Designing a minibinder for large ribosomal subunit protein bL21

Target, bL21: MYAVLQSGGKQHRVSEGQTVRLEKLDIATGETVEFDQVMMIANGDDIQIGGPFVTGGKITAEVVAHGRGDKVMIVKFRRRKYFRKHQGHRQWFTDVKITGIGA

Starting binder: GKKKELLRKFDFITNIMVEAIMPNEDDFNALVNYLKKNFPEISDYLDELKKAVKKLIKKGGGKADFKKVIKKYLRKAKKALKKAAQ

Structure prediction before any mutation:
């Protein structure tokens, strides 16, 4: 059984017990969060597809950790005209453990 | 009813496949099998899609590759279903 949720403008495939890294949520570690932007729920052959969200769809999770992503360096070789120095930036993330999927 | 509503959602389903599900082949195949159940008349298109996706996964294909292939086959399947409904 899995679902697709939308958080931080991104779509995430999730299943119960999975830890998922999301864009930062302002929710303390150890607290629960509910996601109602559930785009799809797949339970074997029983698939519910949202329009855009499944009516009554809910995903529950526990906040496990917050952190800052590793610096991402983008090296751009623009044939002797431009050199990009600061393509690296760090994004804050929130890891959540999925505790329930339902509609 | 249900088939017509699902047909209208083909672009939404394409997006889910590309953005959230790929490269998870099992989850992709489950969703394709769901479509085959509801639309047996396009089973050949969907079987070809599964083969093409499997090859891309083995090659280590990226999101753009999956988007191109999935969009191609689902557009053909959608067009065939619309023609059959006339």
């Amino acid at each position: 059984m899995y679902a697709v949720l939308q958080s931080g403008g991104k779509q995430h495939r999730v299943s119960e017990g999975q830890t998922v890294r999301l864009e930062k949520l302002d929710i303390a570690t150890g607290e629960t969060v509910e996601f109602d932007q559930v785009m799809m729920i797949a339970n074997g052959d029983d698939i519910q597809i949202g329009g855009p969200f499944v009516t009554g769809g809910k995903i529950t999770a526990e906040v496990v950790a917050h952190g800052r992503g590793d610096k991402v360096m983008i090296v751009k070789f623009r044939r002797r005209k431009y050199f990009r120095k600061h393509q690296g930036h760090r994004q804050w993330f929130t890891d959540v453990k999925i505790t329930g999927i339902g509609a | 009813g249900k088939k017509k509503e699902l047909l209208r959602k083909f672009d939404f389903i394409t997006n889910i496949m590309v953005e959230a599900i790929m490269p998870n082949e099992d989850d992709f195949n489950a969703l394709v099998n769901y479509l085959k159940k509801n639309f047996p008349e396009i089973s050949d298109y969907l079987d070809e899609l599964k083969k093409a996706v499997k090859k891309l996964i083995k090659k280590g294909g990226g999101k753009a590759d999956f988007k191109k292939v999935i969009k191609k086959y689902l557009r053909k399947a959608k067009k065939a279903l619309k023609k059959a409904a006339q």

All structures and outcomes here are computed predictions, and none has been measured in an experiment.

1. Pro23Gln, at the end of the binder's first helix, underperforms the starting design in silico. Proline has no lasting target contact, while glutamine reaches the target's Arg13. However, the binder shifts, and its Lys9 and Phe12 lose contacts around the target's Ile49 and Gly50, which may outweigh the gain.

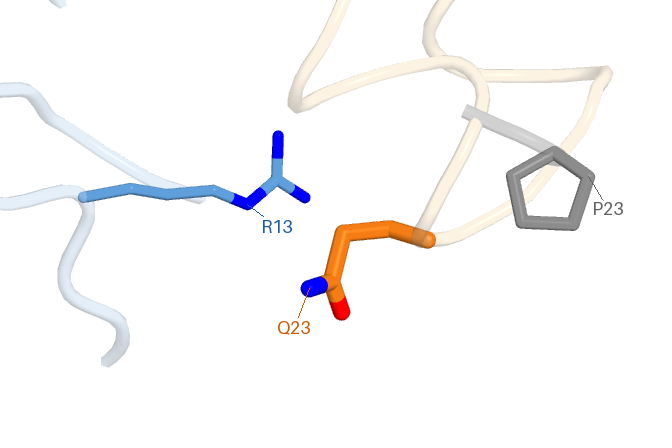
Pro23Gln near target Arg13, with the old binder laid onto the new pose, the old side chain gray, the new one orange and target residues blue. Throughout, dashed lines are the polar contacts of just the one model drawn; the description keeps to bonds found in a majority of the models.

2. Glu19Met/Ala20Leu/Ile21Met/Asp27Phe underperforms by a wide margin in silico. Met19 meets the target's Gln11 and Leu20 its Arg13, but Met21 loses target Tyr2. On the second helix, Phe27 spreads over Tyr2, Val4, Arg13, Met40 and Ala42 of the target, giving up aspartate's salt bridge to Arg13. Losing that charge pair is a plausible cost, though it is not tested alone.

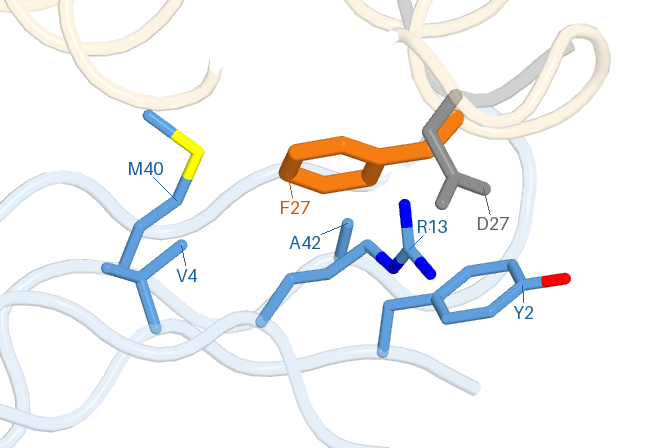
Asp27Phe with target Tyr2, Val4, Arg13, Met40 and Ala42.

3. Asn15Ala/Asp27Trp also underperforms badly in silico, and no reliable pose emerges. Asn15 only grazes the target, so suspicion falls on again replacing the Arg13 salt bridge partner with an aromatic ring.

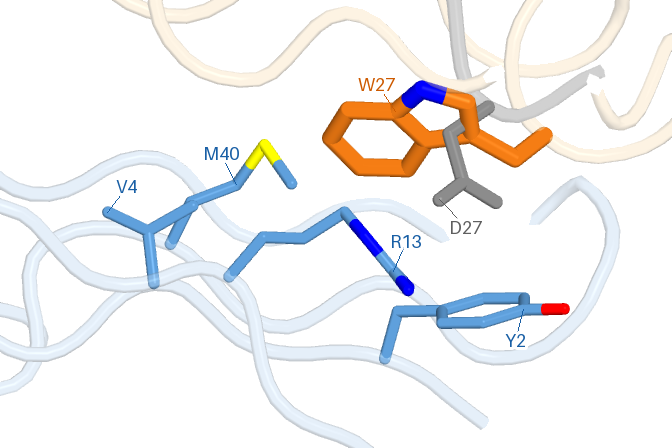
Asp27Trp with target Tyr2, Val4, Arg13 and Met40.

4. Asn24Lys/Leu31Trp underperforms in silico. Lys24, in the loop between the helices, loses a faint touch on target Arg13. Trp31 keeps leucine's contacts with the target's Met40 and Ile47, adding Ile49 and a hydrogen bond to Tyr2. But the pose moves, perhaps to fit the ring, and binder Lys9 and Ile13 let go of Ile49.

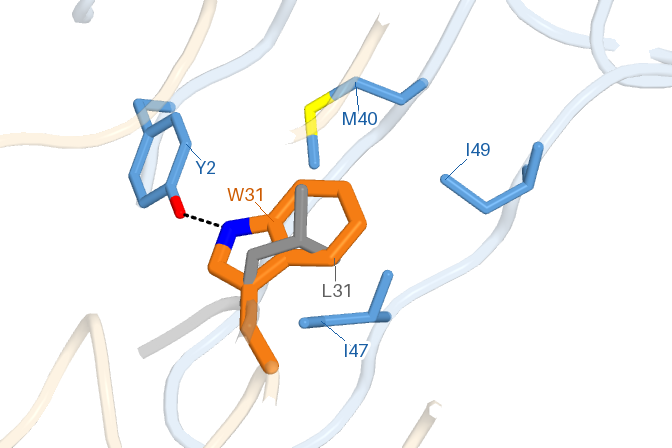
Leu31Trp with target Tyr2, Met40, Ile47 and Ile49.

5. With Phe12Thr, the candidate comes out about level in silico and is not kept. Phenylalanine covers the target's Met39, Ile49, Gly50 and Pro52, whereas threonine retains only Pro52. Binder Lys9 settles against target Gly50 and Gly51, possibly compensating. The large ring appears dispensable.

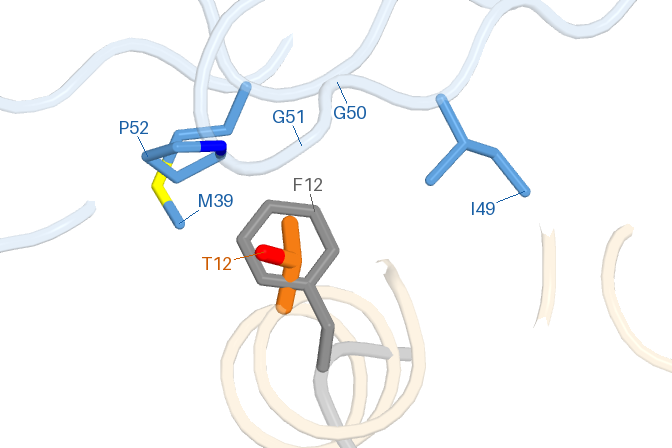
Phe12Thr with target Met39, Ile49, Gly50, Gly51 and Pro52.

6. Leu31Lys alone heavily underperforms in silico. Lysine hydrogen-bonds to target Tyr2 and still touches Ile47, but it loses Met40 and the binder shifts. A charged group probably suits this greasy patch poorly, even with a hydrogen bond on offer.

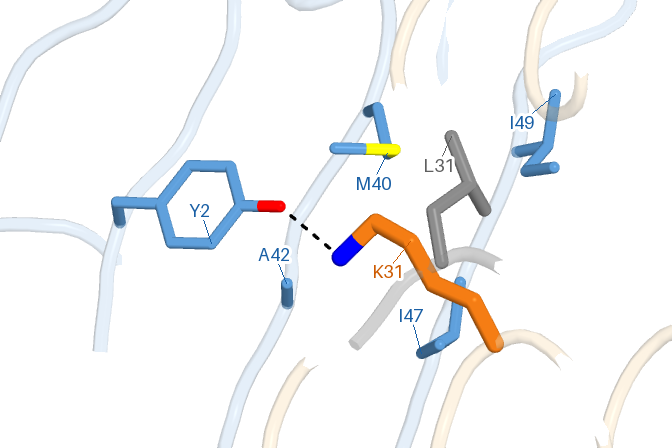
Leu31Lys with target Tyr2, Met40, Ile47 and Ile49.

7. In silico, Asn15Asp/Ala20Glu/Leu31Val/Lys37Asn underperforms severely. Glu20 keeps alanine's contacts with target Val4 and Gln11 and bonds to the Arg13 backbone, while Asp15 and Asn37 make no lasting contact. The shorter Val31 loses Ile47 and hardly reaches Met40, making underfilling of that target patch one possible cause.

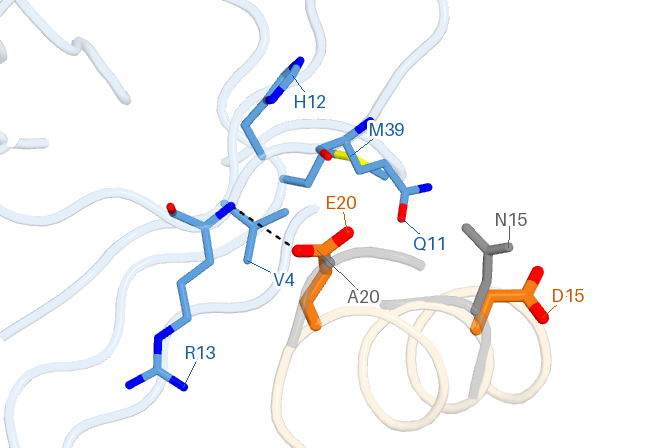
Ala20Glu and Asn15Asp with target Val4, Gln11, Arg13 and Met39.

8. Ala20Leu outperforms the start in silico and becomes the current lead. This first-helix position keeps target Val4 and trades Gln11 for Arg13, which it engages through both packing and a backbone hydrogen bond. Leucine likely fills more of the surface formed by Val4 and the arginine's nonpolar stem. Binder Arg8 also bonds to the target's Gly50 backbone, while Lys9 loses its bond to Ile49.

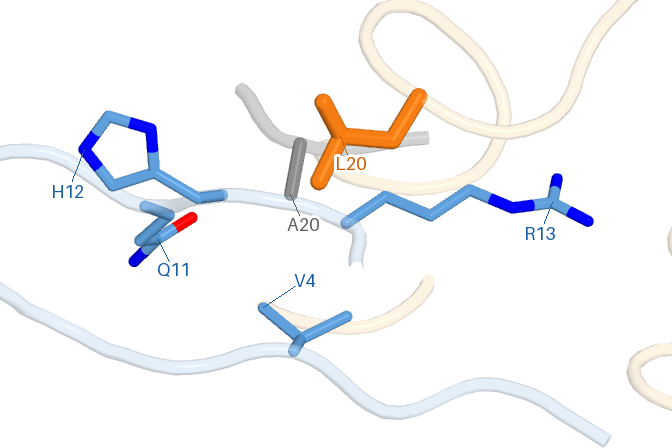
Ala20Leu with target Val4, Gln11, His12 and Arg13.

9. Glu5Leu/Phe12Tyr/Ala30Gly/Tyr34Ile greatly underperforms the current lead in silico, leaving no trustworthy pose. Glu5 and Ala30 are marginal at the interface, but Phe12 and Tyr34 both lie against the target's hydrophobic strands, including Ile49. Disturbing either could matter, and their effects cannot be separated.

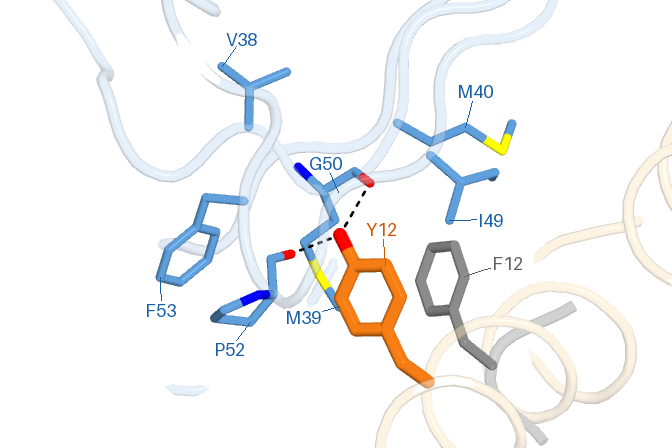
Phe12Tyr with target Met39, Met40, Ile49, Gly50 and Pro52.

10. Ile13Leu/Leu20His/Ala30Leu/Tyr34Ile likewise underperforms sharply in silico, with its placement uncertain. It alters binder side chains covering the target's Ile49, Val4, Arg13 and Ile47 all at once. Tyr34Ile is shared with the previous candidate, which makes it suspect without establishing blame.

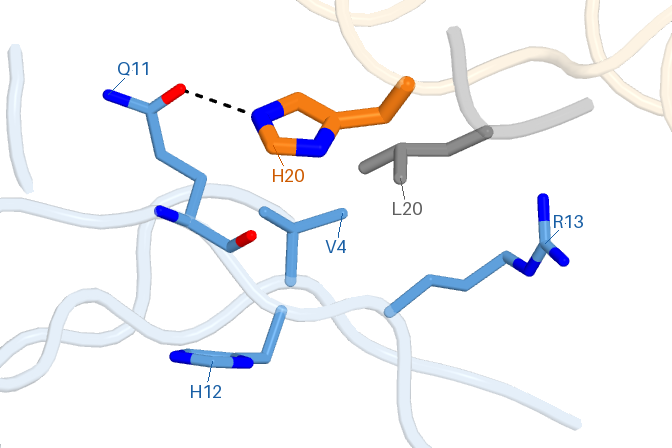
Leu20His with target Val4, Gln11, His12 and Arg13.

11. Arg8Lys/Phe12Ser/Leu20Met/Leu31Ala underperforms in silico. Lys8 touches target Gly51, and Ser12 takes over the hydrogen bond to the Gly50 backbone. Met20 loses target Arg13, and Ala31 loses Met40 and scarcely reaches Ile47. The reduced hydrophobic coverage may explain the drop.

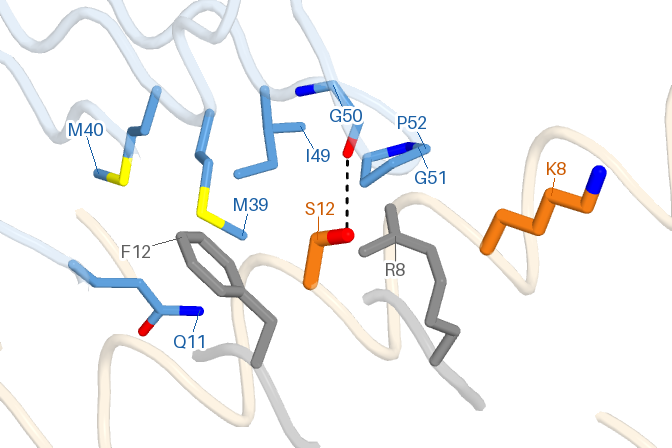
Phe12Ser and Arg8Lys with target Ile49, Gly50, Gly51 and Pro52.

12. Pro23Gln, now tried on the Leu20 design, underperforms strongly in silico. Glutamine again reaches target Arg13, and again the pose moves. Binder Lys9 gains contacts, but Arg8 loses its bond to target Gly50, and Phe12 leaves Met39 and Met40. As before, the local gain seems to cost packing elsewhere.

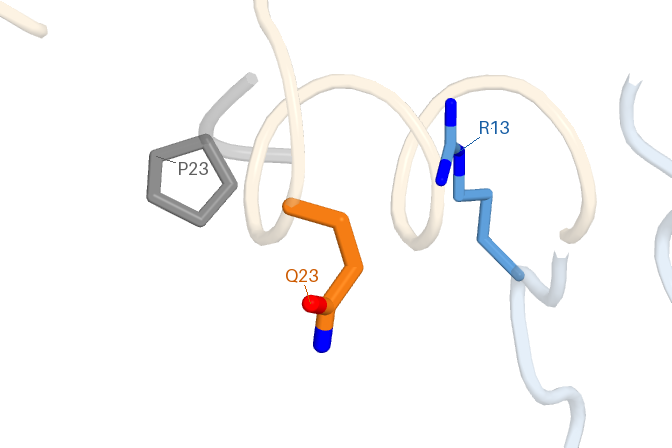
Pro23Gln near target Arg13, with the old binder laid onto the new pose.

13. Asn15Trp/Ile21Val underperforms the current lead in silico. Trp15 rests against target Gln11, but the shorter Val21 only brushes Tyr2. Binder Leu20 also stops packing against target Arg13, and Arg8 loses its Gly50 bond, so the added ring apparently does not cover the losses.

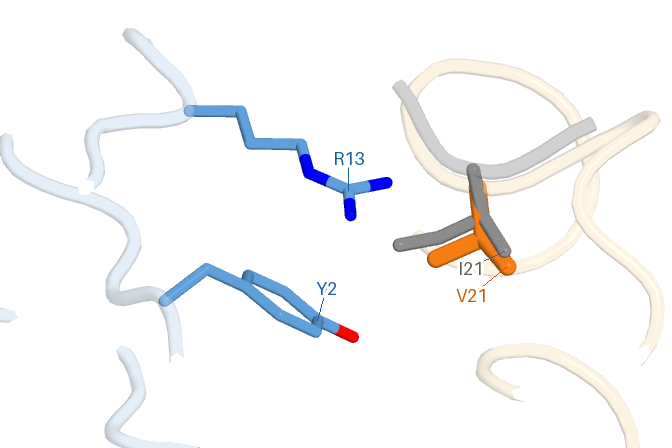
Ile21Val with target Tyr2 and Arg13.

14. Glu19Thr makes essentially no difference in silico and is not adopted. That fits the contacts, since neither side chain steadily touches the target in this pose.

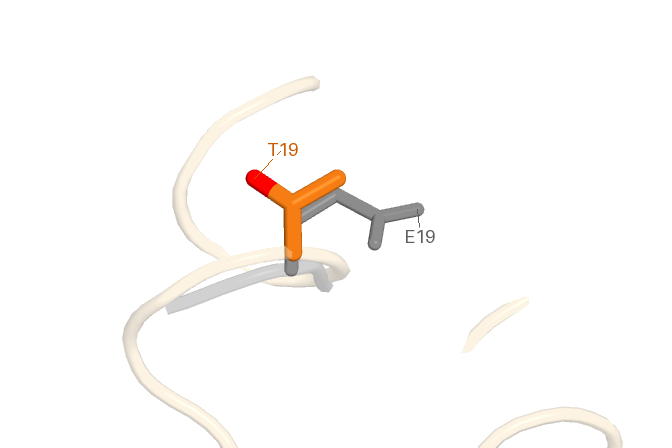
Glu19Thr, with no target residue near enough to draw.

15. Arg8Ser/Phe12Thr outperforms in silico, and both substitutions join Leu20 in the current lead. Ser8 hydrogen-bonds to the target's Gly51 backbone. Thr12 bonds to the Gly50 backbone while still touching Met39 and Ile49. Short hydroxyl side chains plausibly suit this glycine loop, whose backbone is easy to approach, though binder Leu20 loses target Arg13. Phe12Thr alone was neutral on the starting design, so neither substitution can be credited separately.

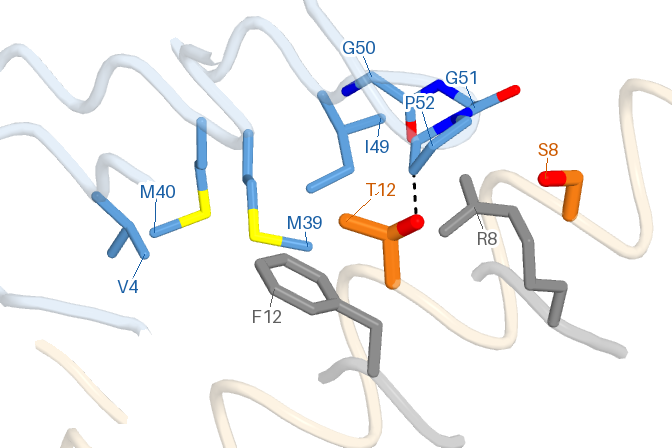
Phe12Thr and Arg8Ser with target Met39, Ile49, Gly50 and Gly51.

16. Thr12Ile/Asn15Ser/Ile16Lys/Ile21Val underperforms dramatically in silico and yields no dependable pose. Ile12 lacks the hydroxyl available for bonding to target Gly50, and Lys16 puts a charge where isoleucine lies against the target's Val4 and Met40. Either could hurt, as could shortening Ile21 beside target Tyr2.

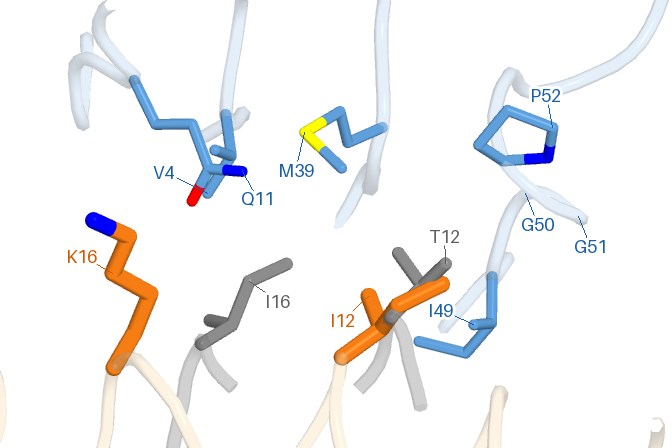
Thr12Ile and Ile16Lys with target Val4, Met39, Ile49 and Gly50.

17. Glu19Thr/Pro23Gln/Ala30Gly/Tyr34Trp outperforms the current lead in silico, and all four are kept. Thr19 now meets the target's Gln11 and His12, while Gln23 lies against Arg13 and hydrogen-bonds to the Gln11 and Arg13 backbones. Trp34 keeps target Ile47, gives up Ile49, and both touches Asp45 and bonds to its backbone. Gly30 makes no lasting contact but may leave room for the tryptophan one turn away. Earlier, Pro23Gln alone hurt and Glu19Thr alone was neutral, so the gain belongs to the combination in this background.

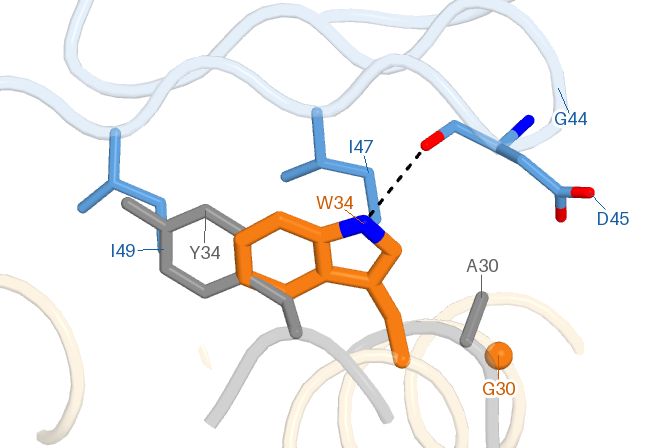
Tyr34Trp and Ala30Gly with target Gly44, Asp45, Ile47 and Ile49.

This last candidate is the best overall. It far outperforms the start in silico, has a confidently predicted interface, and carries Arg8Ser/Phe12Thr/Glu19Thr/Ala20Leu/Pro23Gln/Ala30Gly/Tyr34Trp.

Final binder: GKKKELLSKFDTITNIMVTLIMQNEDDFNGLVNWLKKNFPEISDYLDELKKAVKKLIKKGGGKADFKKVIKKYLRKAKKALKKAAQ

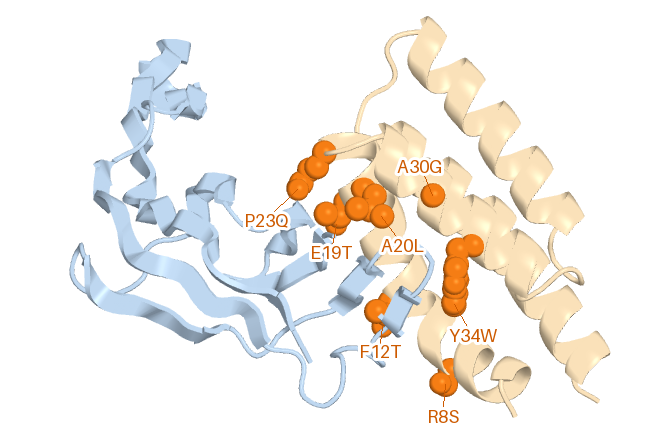
The final complex, with the target pale blue, the binder pale orange and side chains that differ from the start as orange spheres.

For bL21, the predictions favor a hydrophobic center with polar contacts around it. Binder Ile13, Ile16 and Leu31 cover the target's Ile49, Met39, Met40 and Ile47, while Leu20 ends up against Tyr2 and Arg13. Leucine at 20 is the only substitution that helps on its own, and every candidate replacing Leu31 fares worse.

Around that center, they favor Asp27 paired with target Arg13, Thr19 and Gln23 along the target's Gln11 to Arg13 strand, and Trp34 by its Asp45 and Ile47. At the target's Ile49 to Pro52 stretch, Lys9 supplies a backbone hydrogen bond, and small polar residues do well together at 8 and 12, although Ser8 has no steady contact in the final model.

The clearest thing to avoid is lysine at 31. On the weaker evidence of combined substitutions, the predictions also disfavor lysine at 16, aromatics at 27, isoleucine at 34, and smaller or bulkier residues at 31. Be wary of a new contact that shifts the whole binder, since every candidate that does so underperforms in silico.